# Designing a minibinder against rubrerythrin

The target is a rubrerythrin from Acidobacteriaceae, or possibly one domain of it.

Target sequence: MNEQTIKNLSTAMHGEAFAYAKYLLFAEHARQNGNTKVADLFESTAKTERFEHFSEEAQLAGLVGSDSDNLKDAIEGESYETETMYREFAQQAKQAGDLEAAKRFEEIRLDEAKHRDAFNAVLNELKK

The site is mostly helical. It takes in target Glu3 to His14, a stretch from Leu60 to Ser66 that runs into a loop, and an acid-rich face from Asp69 to Phe89. The binder has 93 residues and meets this site mainly with helix 2, the loop before it, and helix 4.

Starting binder: MSLFERLRGMGPSDDPLAALLKLTLALRFLNILLERPPTEGDAEAARAVYERMREIYERTERASDPDDEDLKRATYYYKRLEELYEEIRRRAQ

This is the structural model for those sequences.
Amino acid sequence: MNEQTIKNLSTAMHGEAFAYAKYLLFAEHARQNGNTKVADLFESTAKTERFEHFSEEAQLAGLVGSDSDNLKDAIEGESYETETMYREFAQQAKQAGDLEAAKRFEEIRLDEAKHRDAFNAVLNELKK
Amino acid sequence: MSLFERLRGMGPSDDPLAALLKLTLALRFLNILLERPPTEGDAEAARAVYERMREIYERTERASDPDDEDLKRATYYYKRLEELYEEIRRRAQ
């Protein structure tokens, strides 16, 4: 695969994933306001981003491997988020005086550690 | 095309997200080699993949803002790849 295509594929997958999550939030807000037409549009658009665009892009990228491959991939990501990213985010927010964000980043960091441990437990069960 | 052939043929990168995808696939390959006692041939294959990923990572690092969050994640994955490569070398003795 051409290198520019790999770059574009990586950018597209991340954009699709973010748009998917964002549009589901917009749909939820619109339903709470009773605007079902807006909510339905955001939901149907989010489904296209996730189940057509992202899935096709992920297939081209070879993103999905075996269950063992995918568990190991998830453990690496959760470990980075637990050990480095959210710890740093919480510290930076605290230093800036953004105390509520700092607290939230630390709470998320602890949740990511629980996810990491759960993935490890299931991976170890697959090895048996 | 095998995962090894894909990884070995990967070109230089200057984009952290592209590098992260390549490193993710490289970690997959080395982890597959560790699912069984690695042979001397496995260590040679792991070395080829690791050296290609080092070239890709170093180019991406030089081209990127050091505070770029995607670069930081790629750095973490690269260091994990180095650890897996060293483990394969050790066990293939």
């Amino acid at each position: 695969m051409n290198e520019q295509t790999i770059k574009n594929l990586s950018t597209a997958m991340h954009g699709e994933a973010f748009a998917y999550a964002k549009y589901l939030l917009f749909a939820e807000h619109a339903r709470q306001n009773g605007n079902t037409k807006v909510a339905d549009l955001f939901e149907s658009t989010a489904k296209t981003e996730r189940f057509e665009h992202f899935s096709e892009e992920a297939q081209l990228a070879g993103l999905v491997g075996s269950d063992s491959d995918n568990l190991k991939d998830a453990i690496e990501g959760e470990s980075y988020e637990t050990e480095t990213m959210y710890r740093e985010f919480a510290q930076q927010a605290k230093q800036a005086g953004d105390l509520e964000a700092a607290k939230r980043f630390e709470e998320i960091r602890l949740d990511e550690a629980k996810h990491r441990d759960a993935f490890n437990a299931v991976l170890n069960e697959l090895k048996k | 095309m095998s995962l090894f052939e894909r990884l070995r043929g990967m070109g230089p990168s200057d984009d952290p997200l592209a590098a992260l995808l390549k490193l993710t696939l490289a970690l997959r390959f080395l982890n597959i080699l560790l699912e069984r006692p690695p042979t001397e041939g496995d260590a040679e294959a792991a070395r080829a993949v690791y050296e290609r990923m080092r070239e890709i990572y170093e180019r991406t690092e030089r081209a990127s803002d050091p505070d770029d969050e995607d670069l930081k994640r790629a750095t973490y994955y690269y260091k994990r790849l180095e650890e897996l490569y060293e483990e394969i070398r050790r066990r293939a003795q």

The structures and binding effects described here may be plausible, but all are computed rather than measured. Each design adds substitutions to the running best, which is initially the starting binder.

## Contacts along helices 2 and 4

D14I/L17W/E69V, when compared with the running best, produces looser predicted binding. Beforehand, binder Asp14 grazes target Lys7, and binder Leu17 rests against target His14. Binder Glu69, on helix 4, hydrogen-bonds to target Tyr80 and lies against Met85 and Phe89. The variant cannot be placed reliably, so its contacts are unknown. Valine cannot make that hydrogen bond and tryptophan may be too bulky, but the effects cannot be separated.

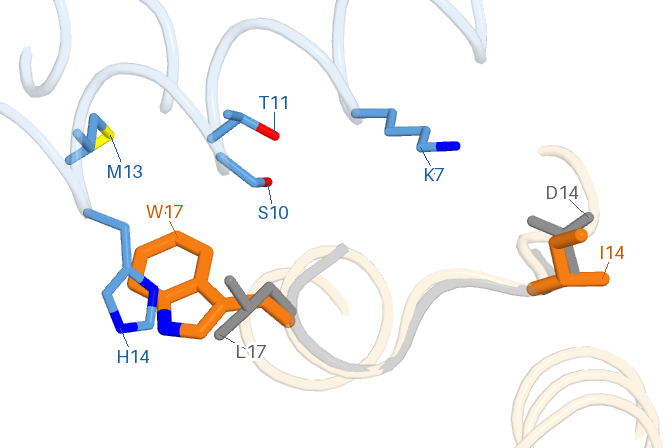
L17W and D14I near target Lys7, Ser10, Thr11, Met13 and His14, with old side chains gray, new ones orange and target residues blue. In every panel, a dashed line is a polar contact in that particular model; the text counts only contacts that most of the models share.

In this model, N31Q/R80Y appears to leave the binder far worse at binding the target. Binder Asn31 originally leans on target Lys72, and binder Arg80 forms a salt bridge with target Glu76. No dependable complex emerges for the variant. Glutamine only lengthens an amide, whereas tyrosine removes a positive charge facing an acid, so R80Y is the likelier cause, though it is not tested alone.

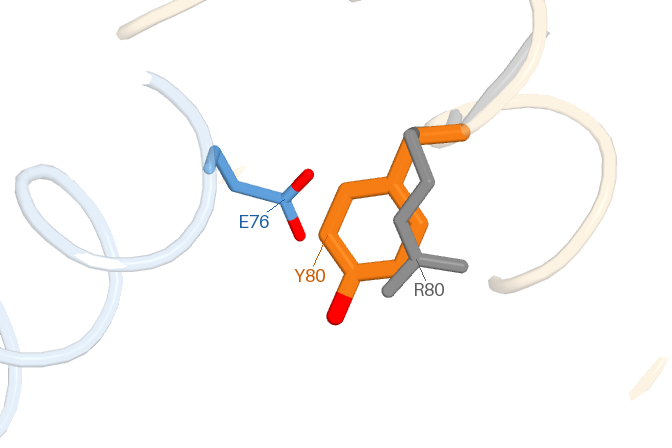
R80Y beside target Glu76, with the variant laid onto the earlier design's pose.

It would seem that L17E/K22A/E69F leaves predicted affinity for the target much lower. The substitutions replace the binder leucine against target His14, the lysine that pairs with target Glu3 and touches Ile6, and the glutamate bonded to target Tyr80. How the variant would sit is uncertain. Giving up polar links on both helices at once may account for the size of the drop.

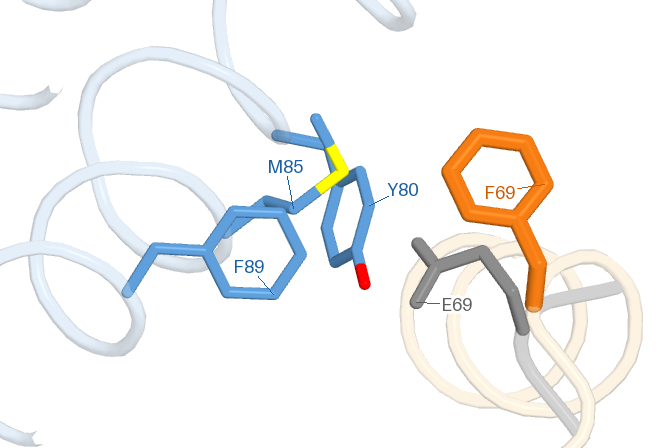
E69F beside target Tyr80, Met85 and Phe89.

Y77E probably makes a far worse binder, according to the prediction. Binder Tyr77, on helix 4, lies against target Glu76 and hydrogen-bonds to the backbone of Gly77. With glutamate there, no convincing arrangement is found. The substitution removes a broad ring and puts a negative charge near target Asp73 and Glu76, so both lost packing and repulsion are plausible. The starting binder remains the running best.

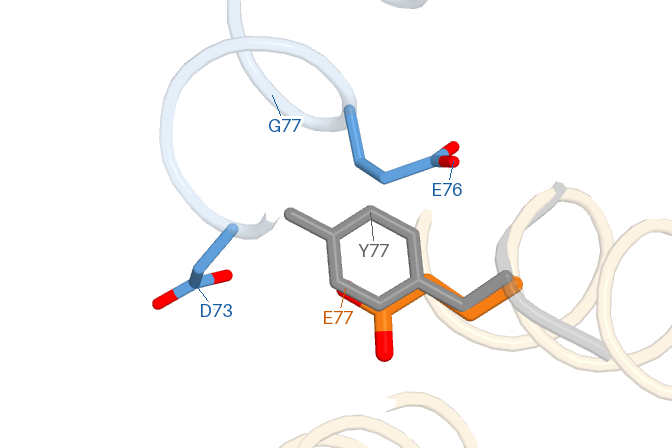
Y77E beside target Asp73, Glu76 and Gly77.

## The target's acidic face and the binder's loop

I32R produces tighter predicted binding than the running best. Binder Ile32, on helix 2, only brushes target Asp69, while arginine forms a salt bridge with it. A long, positive side chain appears to turn a marginal contact with this acid into a useful one. I32R is carried forward.

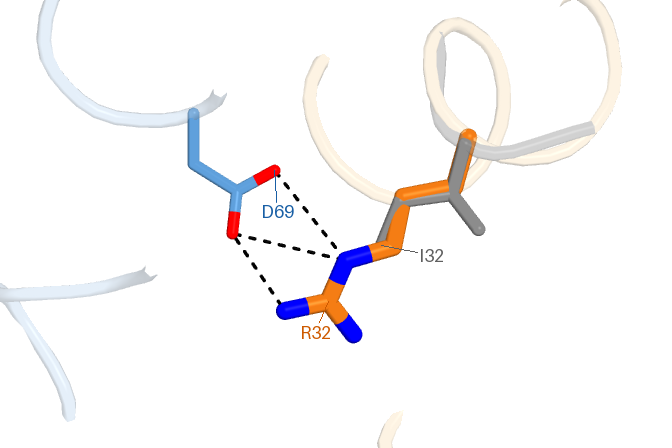
I32R beside target Asp69.

M10K/G11H/L21F appears, in this model, to leave the binder worse at binding. In the binder loop, position 10 loses its faint contact with target Glu3, and the backbone hydrogen bond from Gly11 to that acid gives way to a light touch from histidine. Binder Phe21 keeps leucine's contact with target Ala61 and also reaches Met13. Elsewhere, binder Pro12 meets target Gln4 and binder Arg59 pairs with target Glu3, but binder Arg6 loses its hydrogen bond to the target Ala61 backbone. This end of the interface seems to rearrange, with gains that do not cover the cost.

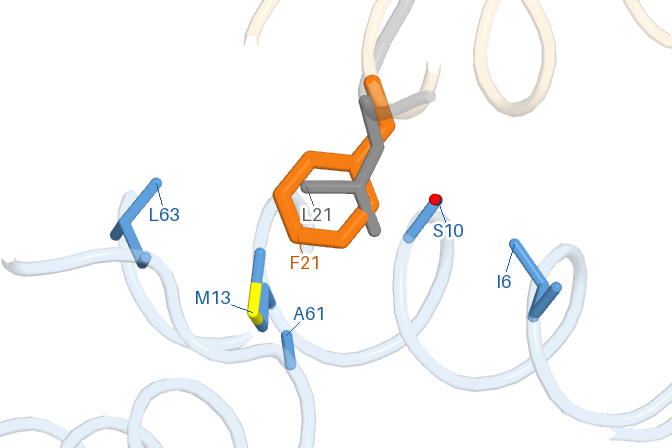
L21F among target Ile6, Ser10, Met13, Ala61 and Leu63.

S13G/L27R would seem to leave computed affinity higher. Neither original residue has a lasting contact with the target. Binder Arg27, on helix 2, now forms salt bridges with target Asp73 and Glu76, while binder Gly13 just grazes target Glu3. The gain comes despite lost hydrogen bonds from binder Gly11 to target Glu3 and from binder Tyr77 to target Gly77. The new charge pairing is the likelier explanation, although a more flexible loop could contribute. Both substitutions are carried forward.

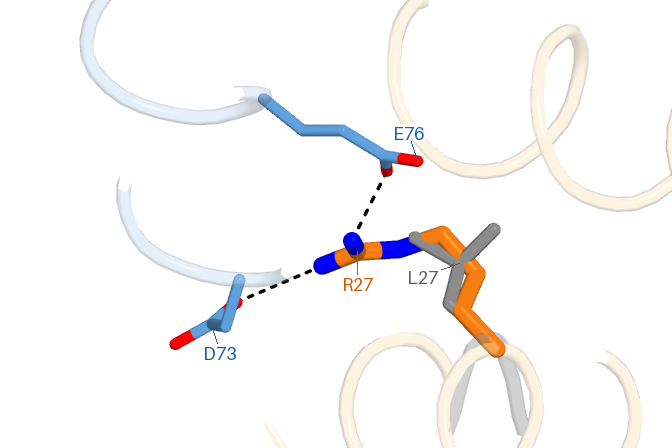
L27R beside target Asp73 and Glu76.

## Around target Tyr80 and His14

E69Q is predicted to be a roughly neutral change. Like glutamate, binder Gln69 hydrogen-bonds to target Tyr80 and sits against Met85 and Phe89. This suggests that shape and hydrogen bonding matter more here than charge. The substitution is not kept.

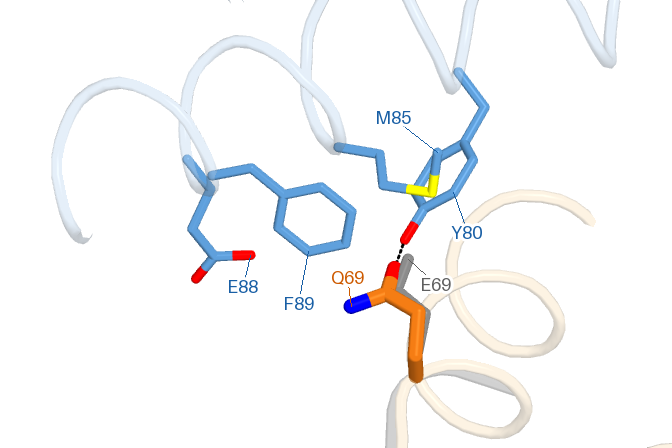
E69Q beside target Tyr80, Met85, Glu88 and Phe89.

L17S/A18T/D70F, compared with the running best, produces about equivalent modelled binding. Binder position 17 trades its contact with target His14 for a hydrogen bond to target Ser10. Binder Phe70 reaches that histidine, whereas Asp70 had no regular partner, and position 18 stays in only light contact with the same target helix. Binder Gly11 regains its bond to target Glu3 and binder Tyr76 meets target Ser79, while contacts from binder Lys22 to target Ile6 and binder Glu69 to target Phe89 disappear. These changes may cancel, and none is kept.

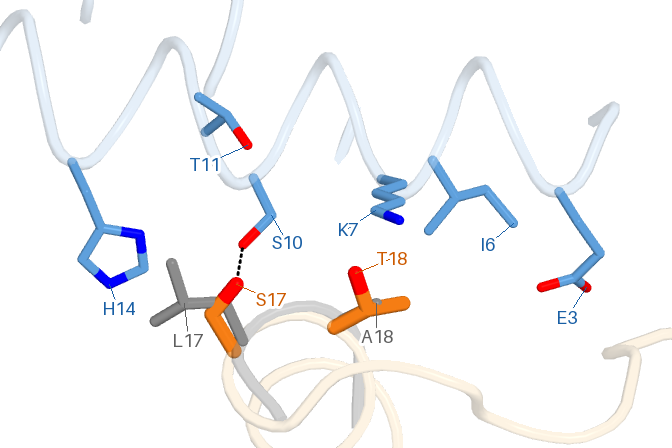
L17S and A18T near target Glu3, Ile6, Lys7, Ser10, Thr11 and His14.

In this model, L17S alone appears to leave the binder no better or worse at binding. Serine again gives up target His14 and bonds to target Ser10. Leucine is evidently dispensable here, even without a phenylalanine at binder position 70. The running best is unchanged.

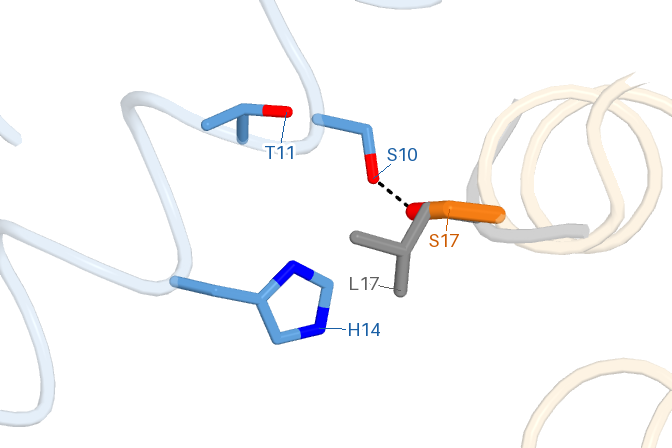
L17S beside target Ser10, Thr11 and His14.

## The target loop and the helices on either side

It would seem that D15V/L21I/R28L leaves predicted affinity far lower. In the running best, binder Asp15 lies against target Lys7 and binder Leu21 against target Ala61. Binder Arg28 hydrogen-bonds to the backbone of target Gly62 and Leu63 and rests on Asp69. The variant has no trustworthy placement. A leucine side chain cannot make those bonds, which may explain part of the loss, but the other substitutions could share the blame.

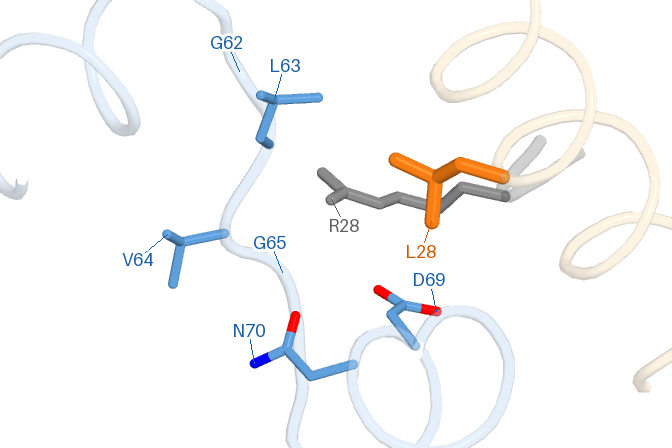
R28L beside target Gly62 to Gly65, Asp69 and Asn70.

R54K/E69Q registers in the prediction as a probably neutral change. Binder position 54, on helix 3, makes no consistent target contact as either residue. Binder Gln69 again preserves the contacts with target Tyr80, Met85 and Phe89, supporting the view that its charge is optional. Neither substitution is kept.

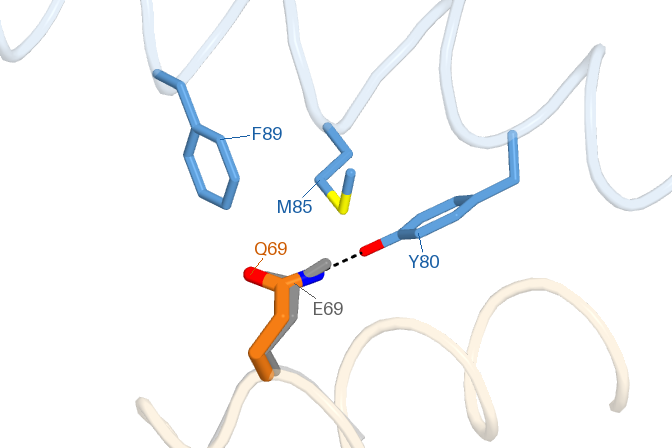
E69Q beside target Tyr80, Met85 and Phe89.

L21I by itself produces looser predicted binding than the running best. The side chain now meets target Ser10 instead of Ala61, and binder Arg6 gains a hydrogen bond to the backbone of target Leu60. Isoleucine is the same size as leucine but branches nearer the backbone, so this position seems sensitive to shape.

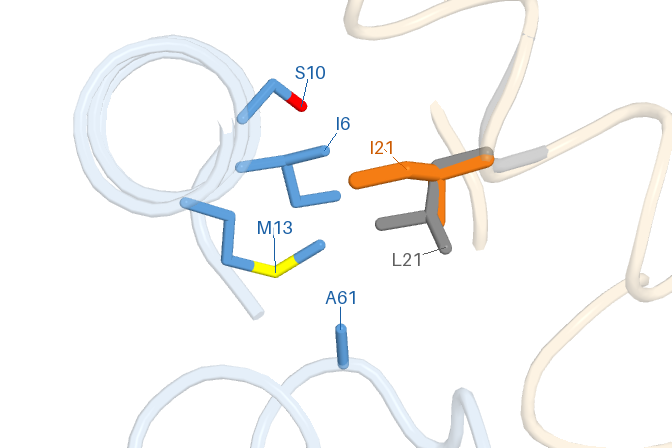
L21I among target Ile6, Ser10, Met13 and Ala61.

As modelled, L17A/R28Q appears to leave the binder worse at binding the target. Binder Ala17 loses target His14 and only skims Ser10. Binder Gln28 still touches target Asp69 but no longer bonds to the backbone of Gly62 and Leu63. Since position 17 tolerates a small serine, the missing arginine is the stronger suspect, although alanine also lacks serine's hydrogen bond.

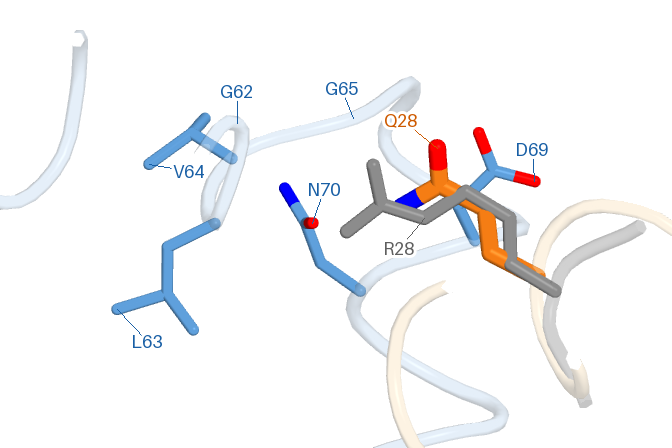
R28Q beside target Gly62 to Gly65, Asp69 and Asn70.

## The ends of helix 2 and neighbouring contacts

L17R/E35D/R89K would seem to leave predicted affinity higher. Binder Arg17 keeps the contact with target His14. Binder Asp35 retains the salt bridge to target Lys72 without glutamate's close approach to the like-charged target Asp69. Binder position 89 has no stable target contact before or after. Binder Tyr76 also gains target Ser79, while binder Arg27 loses its bridge to target Glu76. Reduced repulsion is a reasonable explanation, but no substitution is isolated. All three are carried forward.

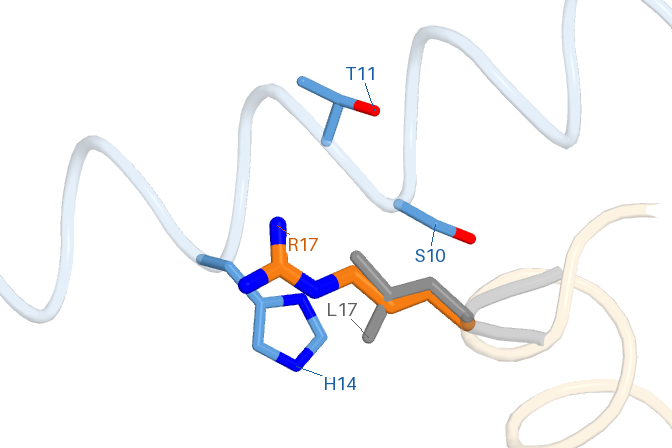
L17R beside target Ser10, Thr11 and His14.

P12L is probably neutral for computed binding. Binder Pro12, in the loop, has only a glancing contact with target Glu3, and leucine finds no regular partner. Binder Arg17 picks up a contact with target Ser10. Position 12 appears to contribute little, and proline stays.

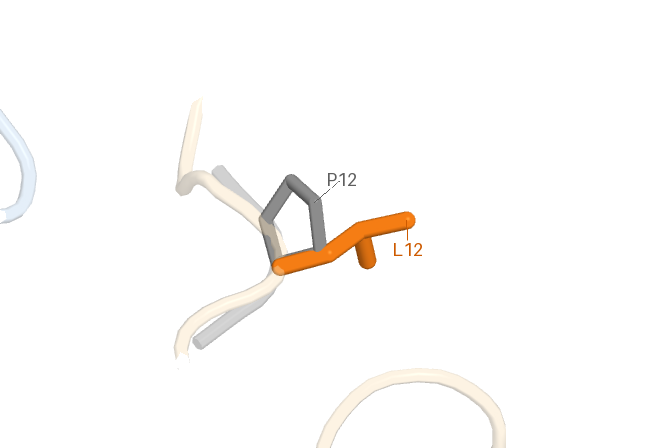
P12L, with no target residue close enough to be drawn.

N31E, when compared with the running best, produces looser predicted binding. Binder Glu31 still lies against target Lys72 and adds a salt bridge to it, but binder Arg80 loses its bridge to target Glu76. The target lysine sits among acids, so another negative charge may suit its immediate partner and still be unfavorable in the wider patch.

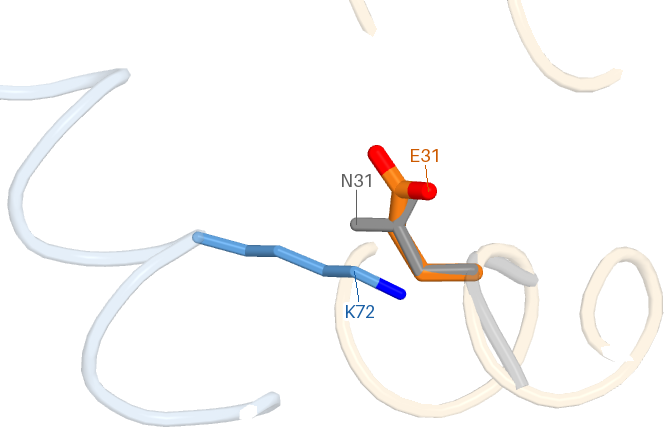
N31E beside target Lys72.

In this model, R17S/T60Y/D70F appears to weaken binding. Binder Ser17 touches target Ser10 as well as His14, while binder positions 60 and 70 make no sustained target contact before or after. Binder Gly11 bonds to target Glu3 again and binder Glu69 settles against target Tyr80, but binder Leu21 and Lys22 lose their packing with target Ala61 and Ile6, respectively. That loss may matter, though the contacts do not show which substitution causes it.

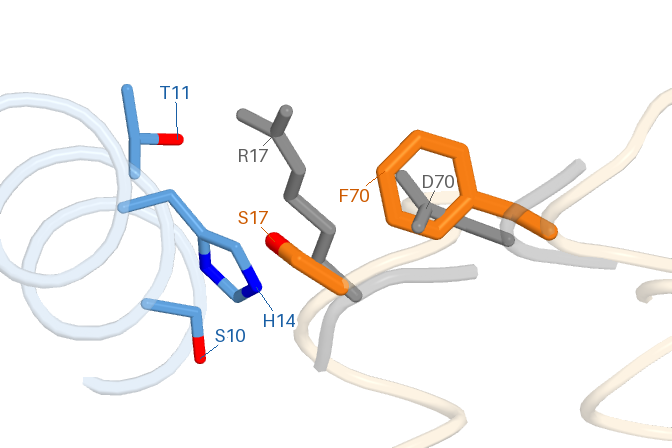
R17S and D70F near target Ser10, Thr11 and His14.

It would seem that D15L/Y77F leaves expected affinity lower. Binder position 15 still rests on target Lys7, and the ring at binder position 77 still covers target Glu76 and Gly77. Binder Ala18 gains target Lys7 and binder Arg27 regains its bridge to target Glu76, while binder Tyr76 loses target Ser79. These contacts do not explain the result. Removing an acid near a lysine, or the tyrosine hydroxyl, could each carry a cost.

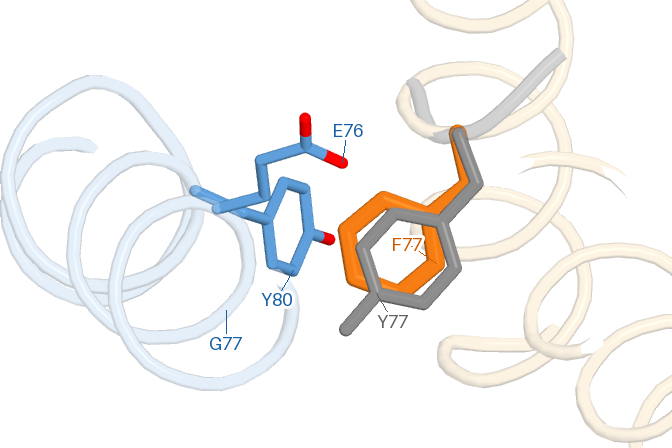
Y77F beside target Glu76, Gly77 and Tyr80.

## The whole interface

The best design overall carries S13G/L17R/L27R/I32R/E35D/R89K. It is predicted to bind far better than the starting binder, and its interface is modelled with confidence.

Final binder: MSLFERLRGMGPGDDPRAALLKLTLARRFLNRLLDRPPTEGDAEAARAVYERMREIYERTERASDPDDEDLKRATYYYKRLEELYEEIKRRAQ

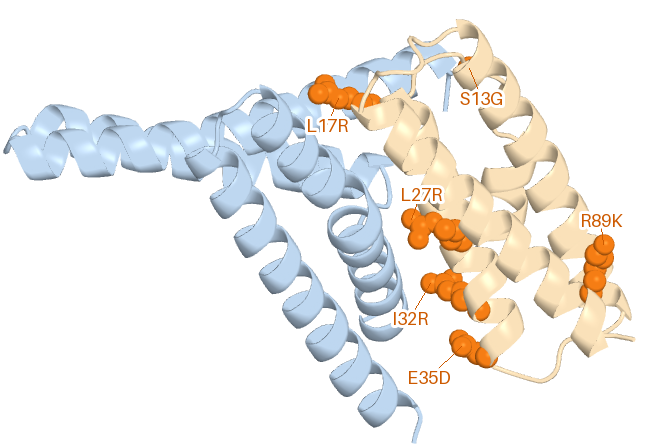
The final complex, with the target pale blue, the binder pale orange and side chains that differ from the start as orange spheres.

The predictions favor positive side chains facing the target's acids. On binder helix 2, Lys22, Arg27 and Arg32 pair with target Glu3, Asp73 and Asp69, respectively. On helix 4, binder Lys72, Arg73 and Arg80 pair with target Glu88, Glu81 and Glu76. Of these, only Arg32 is tested in isolation. A short acid at binder position 35 reaches target Lys72 while staying clear of target Asp69.

They also favor keeping binder Leu21 against target Ala61, Arg28 bonded to the target loop backbone, and Tyr77 against target Glu76 and Gly77. Binder Tyr76, never varied, adds packing and a hydrogen bond to target Glu83. Either glutamate or glutamine at binder position 69 serves target Tyr80. Binder position 17 accepts leucine, serine or arginine, with arginine present in the best design.

The predictions argue against new acids at binder positions 31 and 77, against isoleucine at 21, and against combinations that remove Arg28, Arg80 or the hydrogen bond at 69. An added contact is best judged alongside the charges around it and the contacts it displaces.